# Mutating a nanobody against a LysR-type helix-turn-helix protein

The target, an HTH LysR-type domain-containing protein from Pseudomonadota: MKPPKLRLKLTFDSGLTVGPGKADLLQGIAAEGSISAAGRRMKMSYKRAWMLVEEMNAVFEAPLVESSRGGASGGGARLTATGEAVLAHYRRLEAITLEQGASEIAGITQLLKPQAD

The starting nanobody: QVQLQESGGGLVQAGGSLRLSCAASGRISSIYYMGWYRQAPGKERELVATIYSLDNTFYADSVRGRFTIARDNAKNTVYLQMNSLNPEDTAVYYCNALIAGSGGYPAKEYWGQGTQVTVSS

Computed backbone of the complex, before any changes:
């Protein structure tokens, strides 16, 4: 049986959430250099991707994503130092949870009904 | 499987310099960061410096201005140039990285075996 996919969400008192969607978007922007390309990679509309970026940029001490000149797809974007740190912390939290929580995940898995014959 | 290999530690007089290196090998899809921690006897392991995939850097306050972290992307190798060393820098230095393997998910944290740096007064 394939292990379950981990989807962690941090919810802060401000109302901000940081979950797999925002982390994947940050990673896509880092890889593609473009919000629109990152959104397409995730099958997310450009409008939705832009709104998530605006939400994150508004609540952190510094923006996570900044525009860069001369982007290949009509305006580029990149992660700031803060954006890279947020992404890395989130990915490390996933790694810690999967490693240290493996037995708990297995315990839940063992209680699932078998797949239909 | 990813492995980290450190080198460059040793004994140096106060005020001297050392350069540490760490190479990542194996099936690597992405490297979120590489960096260095250190642990002195009887103390907790502490972060020294980090370099992220877009070359953004972080330094602990105790080493800022004296240490420089840099990366050779072509070789998946990180370097720590340590200048103006003092006896308080004496520790085992560990390479650390957050790397996603061939499947791209999940990322895993990797550690080197550690290299001793000793700064005599």
């Amino acid at each position: 049986m394939k292990p379950p996919k981990l989807r962690l969400k941090l919810t802060f008192d401000s109302g901000l959430t940081v979950g797999p969607g925002k982390a994947d978007l940050l990673q896509g922007i880092a890889a593609e250099g473009s919000i629109s390309a990152a959104g397409r990679r995730m099958k997310m509309s450009y409008k939705r991707a832009w709104m998530l970026v605006e939400e994150m940029n508004a609540v952190f001490e510094a923006p996570l994503v900044e525009s860069s000149r001369g982007g290949a797809s009509g305006g580029g974007a990149r992660l700031t130092a803060t954006g890279e740190a947020v992404l890395a912390h989130y990915r490390r939290l996933e790694a810690i949870t999967l490693e240290q929580g493996a037995s708990e995940i297995a315990g839940i898995t063992q209680l699932l009904k078998p797949q239909a014959d | 499987q990813v492995q980290l290999q450190e080198s460059g530690g040793g004994l140096v007089q106060a005020g001297g310099s050392l350069r540490l290196s760490c190479a990542a090998s194996g099936r690597i899809s992405s490297i979120y960061y590489m960096g260095w921690y250190r642990q002195a006897p009887g103390k907790e392991r502490e972060l020294v410096a980090t370099i992220y995939s877009l070359d953004n850097t972080f330094y602990a306050d105790s080493v800022r201005g004296r240490f420089t972290i840099a990366r050779d992307n072509a070789k998946n190798t990180v370097y720590l140039q340590m200048n103006s060393l003092n006896p308080e820098d004496t520790a085992v230095y560990y390479c650390n990285a957050l790397i996603a393997g061939s499947g791209g998910y999940p990322a895993k944290e990797y550690w080197g075996q550690g290299t001793q740096v000793t700064v005599s007064s």

The site is mostly helical. It includes the target's Gln27, Ala30 and Ala31, a stretch from Ala81 to Leu98 where small alanines lie among Glu84, Leu87, Arg91 and Arg92, and a loop carrying Lys5 and Leu6. All structures and binding outcomes here are computed, not measured.

Residues are numbered sequentially along each chain, not by an antibody scheme. Every mutation is in the nanobody, and each variant is built on and compared with the incumbent, the best design so far.

## Leu54 to Gly, Asn56 to Ser, Ala100 to Gln

In CDR2, Leu54 rests against the target's Leu79 and Glu84, while Asn56 touches Ala81 and hydrogen-bonds to Glu84. Ala100 in CDR3 has no steady contact. What happens when the first two shrink and the third grows?

Predicted binding is reduced, so the starting design stays. The variant cannot be placed reliably, which leaves no contacts to explain the result.

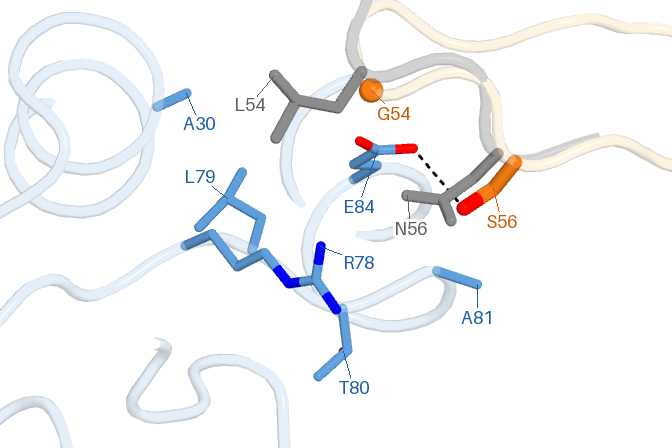
Leu54 to Gly and Asn56 to Ser near Leu79, Ala81 and Glu84, with old side chains gray, new ones orange and target residues blue. Throughout, dashed lines are the polar contacts of just the one model drawn; the text follows the consensus of the predictions, so the two can differ.

## Tyr52 to Lys, Ser53 to Tyr, Asn56 to Tyr

Tyr52 covers the target's Glu84, Ala85 and Ala88, and both Ser53 and Asn56 hydrogen-bond to Glu84. How do a lysine and two rings fare around this acid?

The variant is predicted to bind far more weakly and is dropped. Its position is uncertain, but lysine probably cannot cover the alanines as a flat ring does.

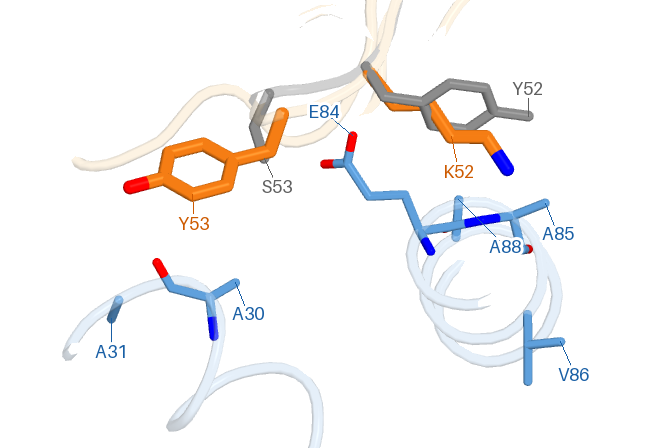
Tyr52 to Lys and Ser53 to Tyr, overlaid on the incumbent's pose near the target's Glu84, Ala85 and Ala88.

## Tyr52 to Thr, Ser53 to Arg, Leu54 to Asp

All three original residues contact the target's Glu84, and Tyr52 also covers Ala85 and Ala88. What does a smaller, more charged set do?

It is expected to hurt greatly, and the incumbent stands. No dependable complex emerges. Losing the ring or bringing aspartate near Glu84 could each be costly.

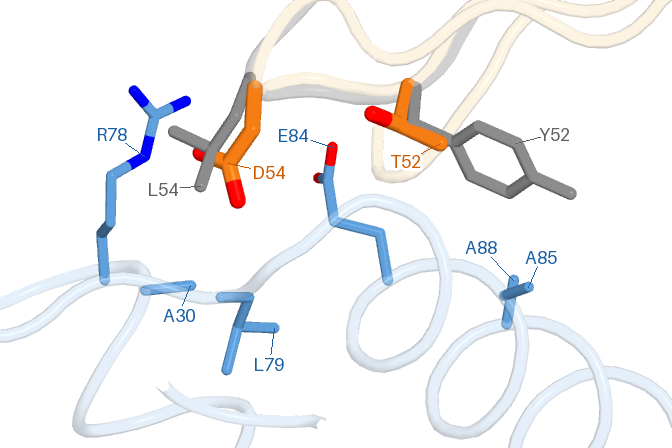
Tyr52 to Thr and Leu54 to Asp, overlaid on the incumbent's pose near the target's Leu79, Glu84 and Ala88.

## Tyr32 to Met, Glu109 to Leu

Tyr32 in CDR1 lies against the target's Gln27, Leu87 and Arg91, hydrogen-bonding to Gln27 and Arg91. Glu109 in CDR3 forms a salt bridge with Arg92. Can nonpolar side chains do these jobs?

The pair is predicted to impair binding severely and is discarded. With no trustworthy pose, we can only suspect the missing ring, the missing charge or both.

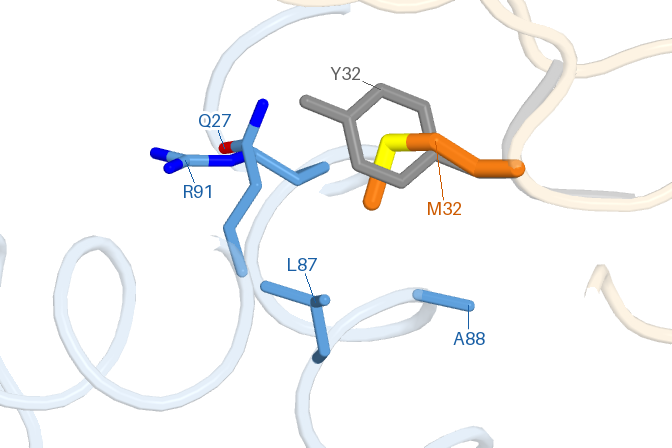
Tyr32 to Met, overlaid on the incumbent's pose beside the target's Gln27, Leu87 and Arg91.

## Ser30 to Phe, Tyr105 to Glu, Pro106 to Tyr

Ser30 has no steady contact. In CDR3, Tyr105 hydrogen-bonds to the backbone of the target's Leu6, and Pro106 touches the target's Leu98. What comes of shifting the tyrosine one place and adding a ring to CDR1?

Predicted binding is improved, and this variant becomes the incumbent. Tyr106 takes over the bond to Leu6 and also nestles against the target's Leu6, Glu94 and Leu98. Glu105 makes no lasting contact, and Phe30 grazes the target's Gln27 and Ala30. Combining packing and a hydrogen bond at 106 plausibly helps, though no mutation is tested alone.

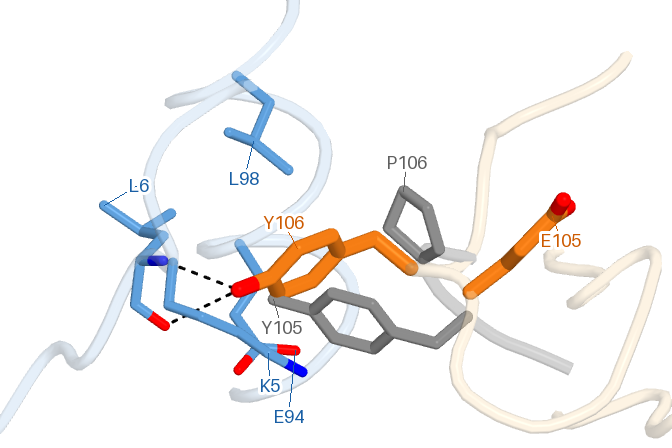
Tyr105 to Glu and Pro106 to Tyr beside the target's Lys5, Leu6, Glu94 and Leu98.

## Tyr32 to Ala, Tyr106 to Ile

Tyr32 spans the target's Gln27, Leu87 and Arg91, while Tyr106 sits among Leu6, Glu94 and Leu98. Will smaller aliphatic residues serve?

The variant is predicted to bind much more weakly, so both tyrosines stay. Its placement is doubtful, perhaps because two separate patches lose ring packing and hydrogen bonding at once.

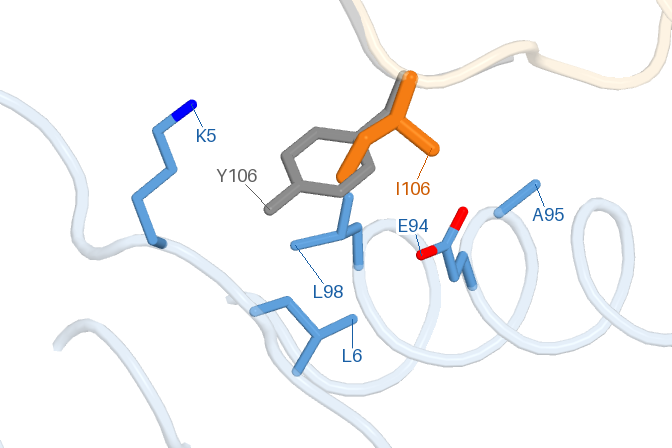
Tyr106 to Ile, overlaid on the incumbent's pose near the target's Leu6, Glu94 and Leu98.

## Tyr32 to Arg, Tyr52 to Leu

These tyrosines sit side by side on the target, Tyr32 against Leu87 and Arg91, Tyr52 against Glu84, Ala85 and Ala88. How do arginine and leucine compare?

They are expected to hurt badly and are not kept. The complex is too uncertain to read, but arginine may repel the target's Arg91, and leucine offers no flat face.

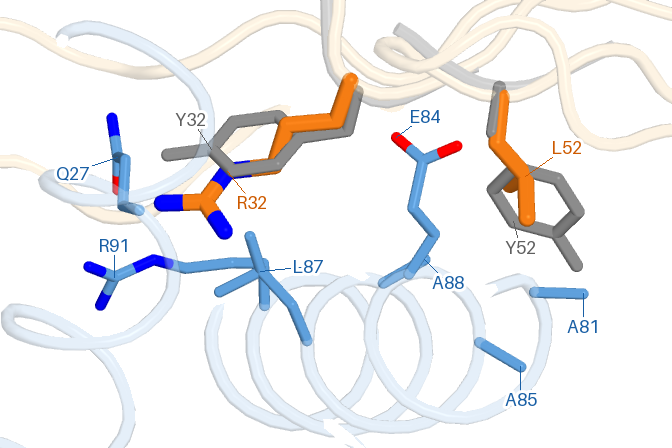
Tyr32 to Arg and Tyr52 to Leu, overlaid on the incumbent's pose near the target's Glu84, Ala88 and Arg91.

## Tyr32 to Ala, Ser53 to Tyr

Tyr32 contacts the target's Gln27, Leu87 and Arg91, and Ser53 hydrogen-bonds to Glu84. What if CDR1 gives up a ring and CDR2 gains one?

Predicted binding is sharply reduced, leaving the incumbent in place. No reliable arrangement is found. A ring at 53 probably cannot fill the space vacated at 32.

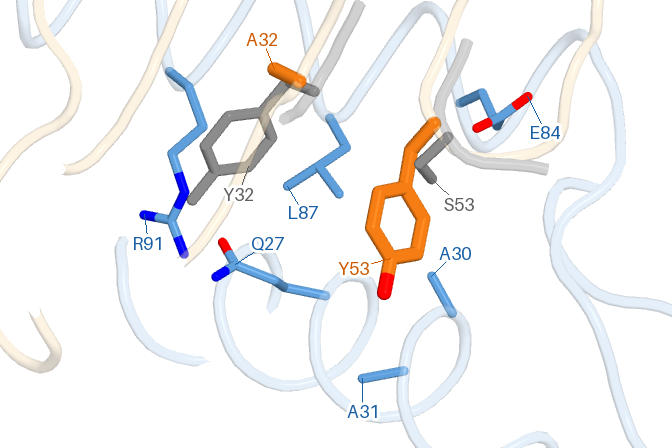
Tyr32 to Ala and Ser53 to Tyr among the target's Gln27, Ala30, Glu84 and Arg91.

## Phe30 to Thr, Tyr32 to Trp

Phe30 brushes the target's Gln27 and Ala30, next to where Tyr32 meets Leu87 and Arg91. What does moving bulk from 30 to 32 do?

This is predicted to impair binding greatly, and the variant is set aside. Its pose is unreliable. Tryptophan may be too large for the space, although the loss of Phe30 could contribute.

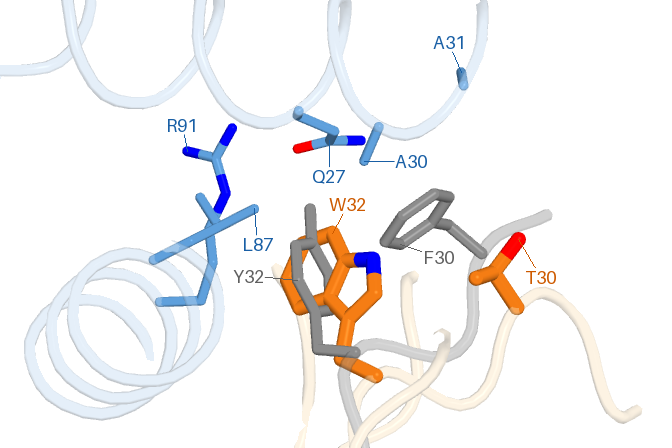
Phe30 to Thr and Tyr32 to Trp near the target's Gln27, Ala30, Leu87 and Arg91.

## Phe30 to Asp, Leu54 to Ile

Phe30 touches the target only lightly. In this incumbent, Leu54 lies against the target's Ala30, Leu79 and Glu84, and its backbone bonds to Arg78 and Glu84. How do an acid and an isomer of leucine fare?

The variant is predicted to bind more weakly and is not retained. Neither new residue holds a contact. The nanobody's Tyr33 and framework Tyr37 gain bonds to the target's Arg92, but Tyr32 loses its packing with Gln27, and Tyr52 and Ser53 lose contacts with Glu84. The nanobody seems to tilt toward Arg92, at a net cost.

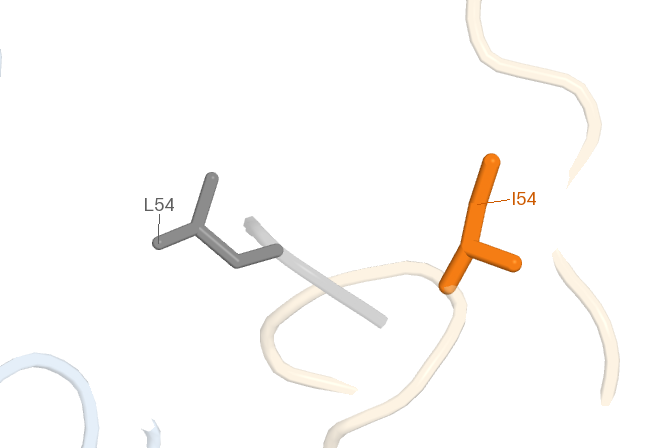
Leu54 to Ile, with the incumbent overlaid on the variant's pose and no target residue near enough to draw.

## Tyr52 to Trp, Asp55 to Ser

Tyr52 covers the target's Glu84, Ala85 and Ala88, while Asp55 only skims Glu84. What follows from enlarging the ring and removing the charge?

Predicted binding is greatly reduced, so the incumbent remains. The variant has no dependable placement. Tryptophan might fit poorly against the helix, or Asp55 might help shape the loop.

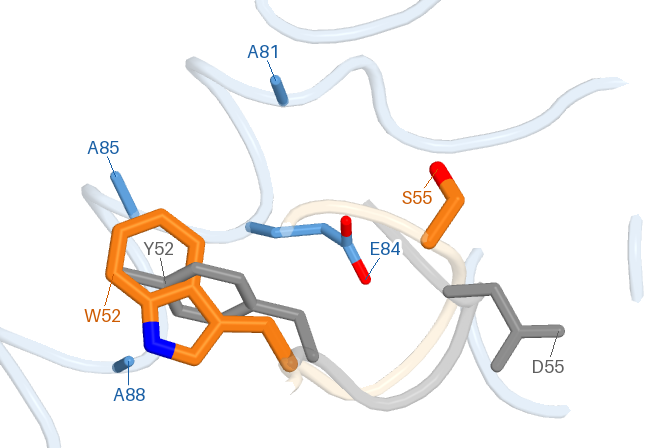
Tyr52 to Trp and Asp55 to Ser beside the target's Ala81, Glu84, Ala85 and Ala88.

## Phe30 to Met, Leu54 to Arg

Phe30 grazes the target's Gln27 and Ala30, and Leu54 contacts Ala30, Arg78, Leu79 and Glu84. What do two long, flexible side chains bring?

Predicted binding is essentially unchanged, and the incumbent is kept. Met30 leans on the target's Gln27, Arg54 finds no steady partner, and Ser53 loses its backbone bond to Glu84. New contacts from Tyr32 to the target's Ala88 and from Asn56 to the Ala81 backbone may compensate. Leucine at 54 looks dispensable.

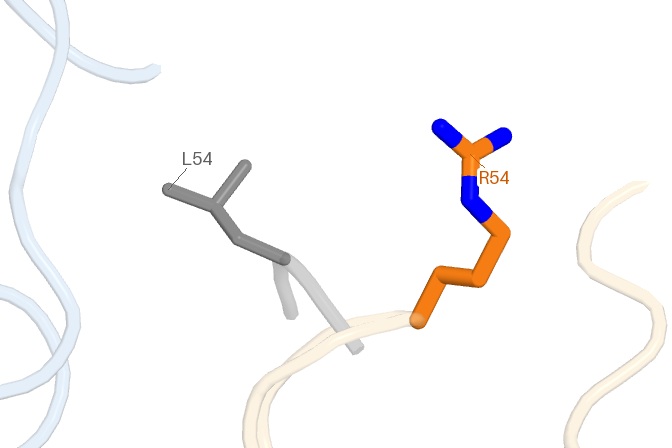
Leu54 to Arg, with the incumbent overlaid on the variant's pose and no target residue within drawing range.

## Leu54 to Gly, Asn56 to Ser

Leu54 lies against the target's Ala30, Leu79 and Glu84, and Asn56 touches Ala81 and bonds to Glu84. How does this pair behave on the present incumbent, with Ala100 left alone?

It is predicted to improve binding, giving a new incumbent. Gly54 keeps a backbone bond to the target's Glu84, and Ser56 bonds to it through both backbone and side chain while still touching Ala81. Ser53 gives up its bonds to Glu84, and Phe30 settles onto the target's Ala30. Smaller residues may let the loop close around the acid. The first variant also carried Gln100 and lacked the mutations at 30, 105 and 106, so context evidently matters.

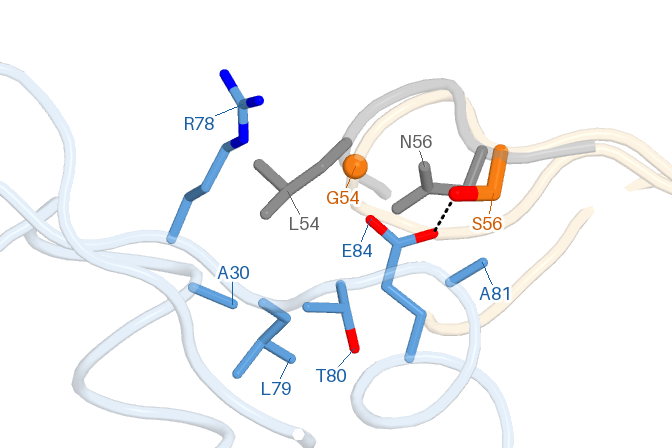
Leu54 to Gly and Asn56 to Ser near the target's Leu79, Ala81 and Glu84.

## Ser53 to Arg, Asp55 to Thr, Tyr106 to Phe

Ser53 and Asp55 now only skim the target's Glu84, while Tyr106 hydrogen-bonds to the backbone of its Leu6. What happens when CDR2 grows more positive and Tyr106 sheds its hydroxyl?

The combination is expected to hurt a great deal and is rejected. Phe106 keeps the packing but loses the bond. Arg53 just brushes the target's Ala30, Ala31 and Glu84, Thr55 has no stable contact, and Ser56 loses its backbone bond to Glu84. Lost hydrogen bonds in both loops are a plausible cause.

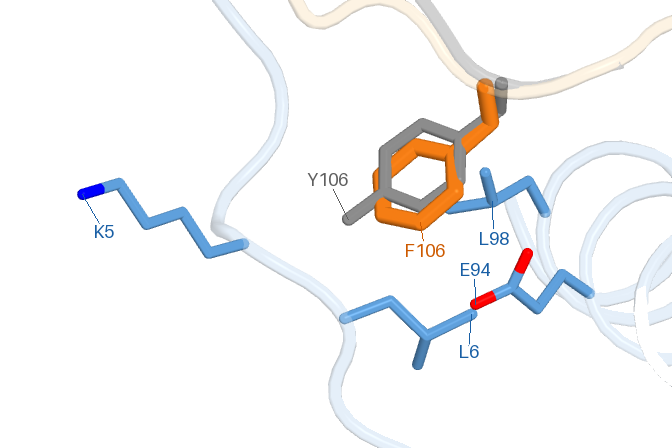
Tyr106 to Phe beside the target's Lys5, Leu6, Glu94 and Leu98.

## Phe30 to Trp, Ser53 to Tyr

Phe30 rests on the target's Gln27 and Ala30, and Ser53 makes slight contact with Glu84. What does more bulk do here?

Predicted binding is about the same, so the incumbent holds. Trp30 extends to the target's Ala31, and Tyr53 lies against its Ala30. This edge seems to accept large rings without rewarding them, which suggests that the earlier Tyr53 variants may have suffered from their other mutations.

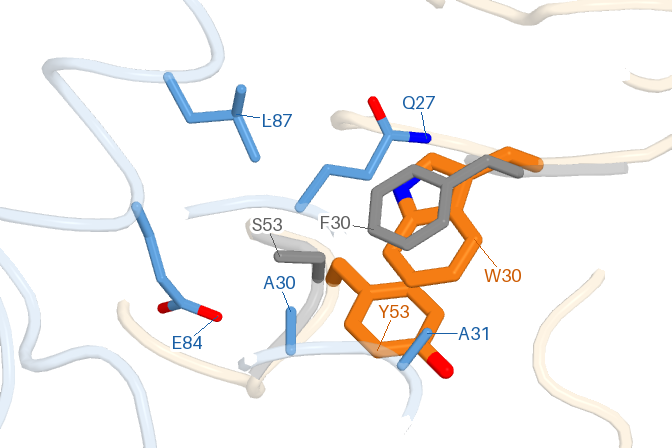
Phe30 to Trp and Ser53 to Tyr near the target's Gln27, Ala30, Ala31 and Glu84.

## Tyr32 to Phe, Ala100 to Gln

Tyr32 lies against the target's Gln27, Leu87 and Arg91 and hydrogen-bonds to Gln27 and Arg91. Ala100 has no steady contact. What if one loses a polar group as the other gains one?

The variant is predicted to bind more tightly and becomes the incumbent. Phe32 keeps the packing without the hydrogen bonds, Gln100 now bonds to the target's Gln27, and Phe30 reaches its Ala31. Gln100 may use space freed by the hydroxyl, which would fit its poorer showing alongside Tyr32 in the first variant. Neither mutation is isolated, however.

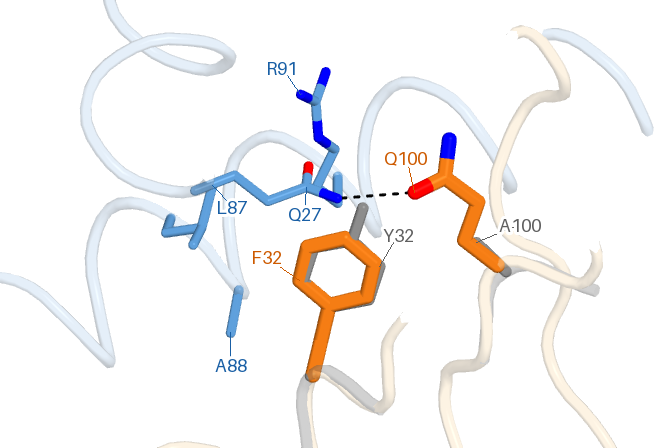
Tyr32 to Phe and Ala100 to Gln among the target's Gln27, Leu87, Ala88 and Arg91.

## What this target wants from a binder

The best design overall carries Phe30, Phe32, Gly54, Ser56, Gln100, Glu105 and Tyr106. It is predicted to bind far more tightly than the starting nanobody, and its interface is modelled with confidence.

Its sequence: QVQLQESGGGLVQAGGSLRLSCAASGRISFIFYMGWYRQAPGKERELVATIYSGDSTFYADSVRGRFTIARDNAKNTVYLQMNSLNPEDTAVYYCNALIQGSGGEYAKEYWGQGTQVTVSS

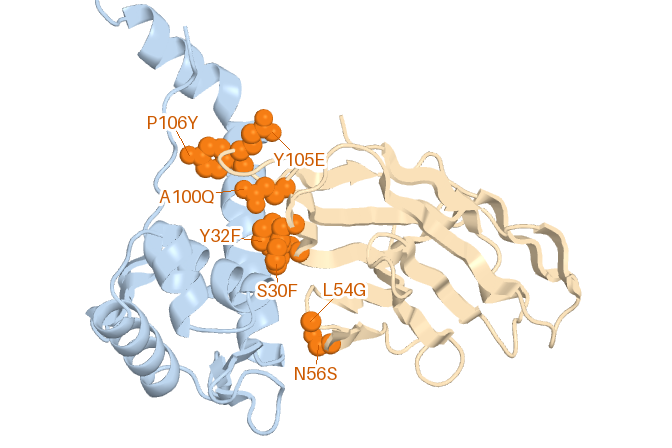
The final complex, with the target pale blue, the nanobody pale orange and side chains that differ from the start as orange spheres.

The predictions favor three rings on the nanobody. Phe32 lies against the target's Gln27, Leu87 and Arg91, Tyr52 covers Glu84 and Ala88, and Tyr106 sits among Leu6, Glu94 and Leu98 with its hydroxyl available to the Leu6 backbone.

Around these, they favor a compact CDR2 whose Gly54 and Ser56 hydrogen-bond to the target's Glu84, a sizeable nonpolar residue at 30, and Gln100, alongside Phe32, bonding to the target's Gln27. The nanobody's Tyr33, Leu98 and Glu109 stay throughout the incumbents and end up meeting the target's Arg92 by hydrogen bond, packing and salt bridge, respectively.

They disfavor non-aromatic residues or tryptophan at 32, replacing Tyr52 or Tyr106, and arginine at 53. Each of these is seen only together with other mutations, so the warnings rest on recurring patterns.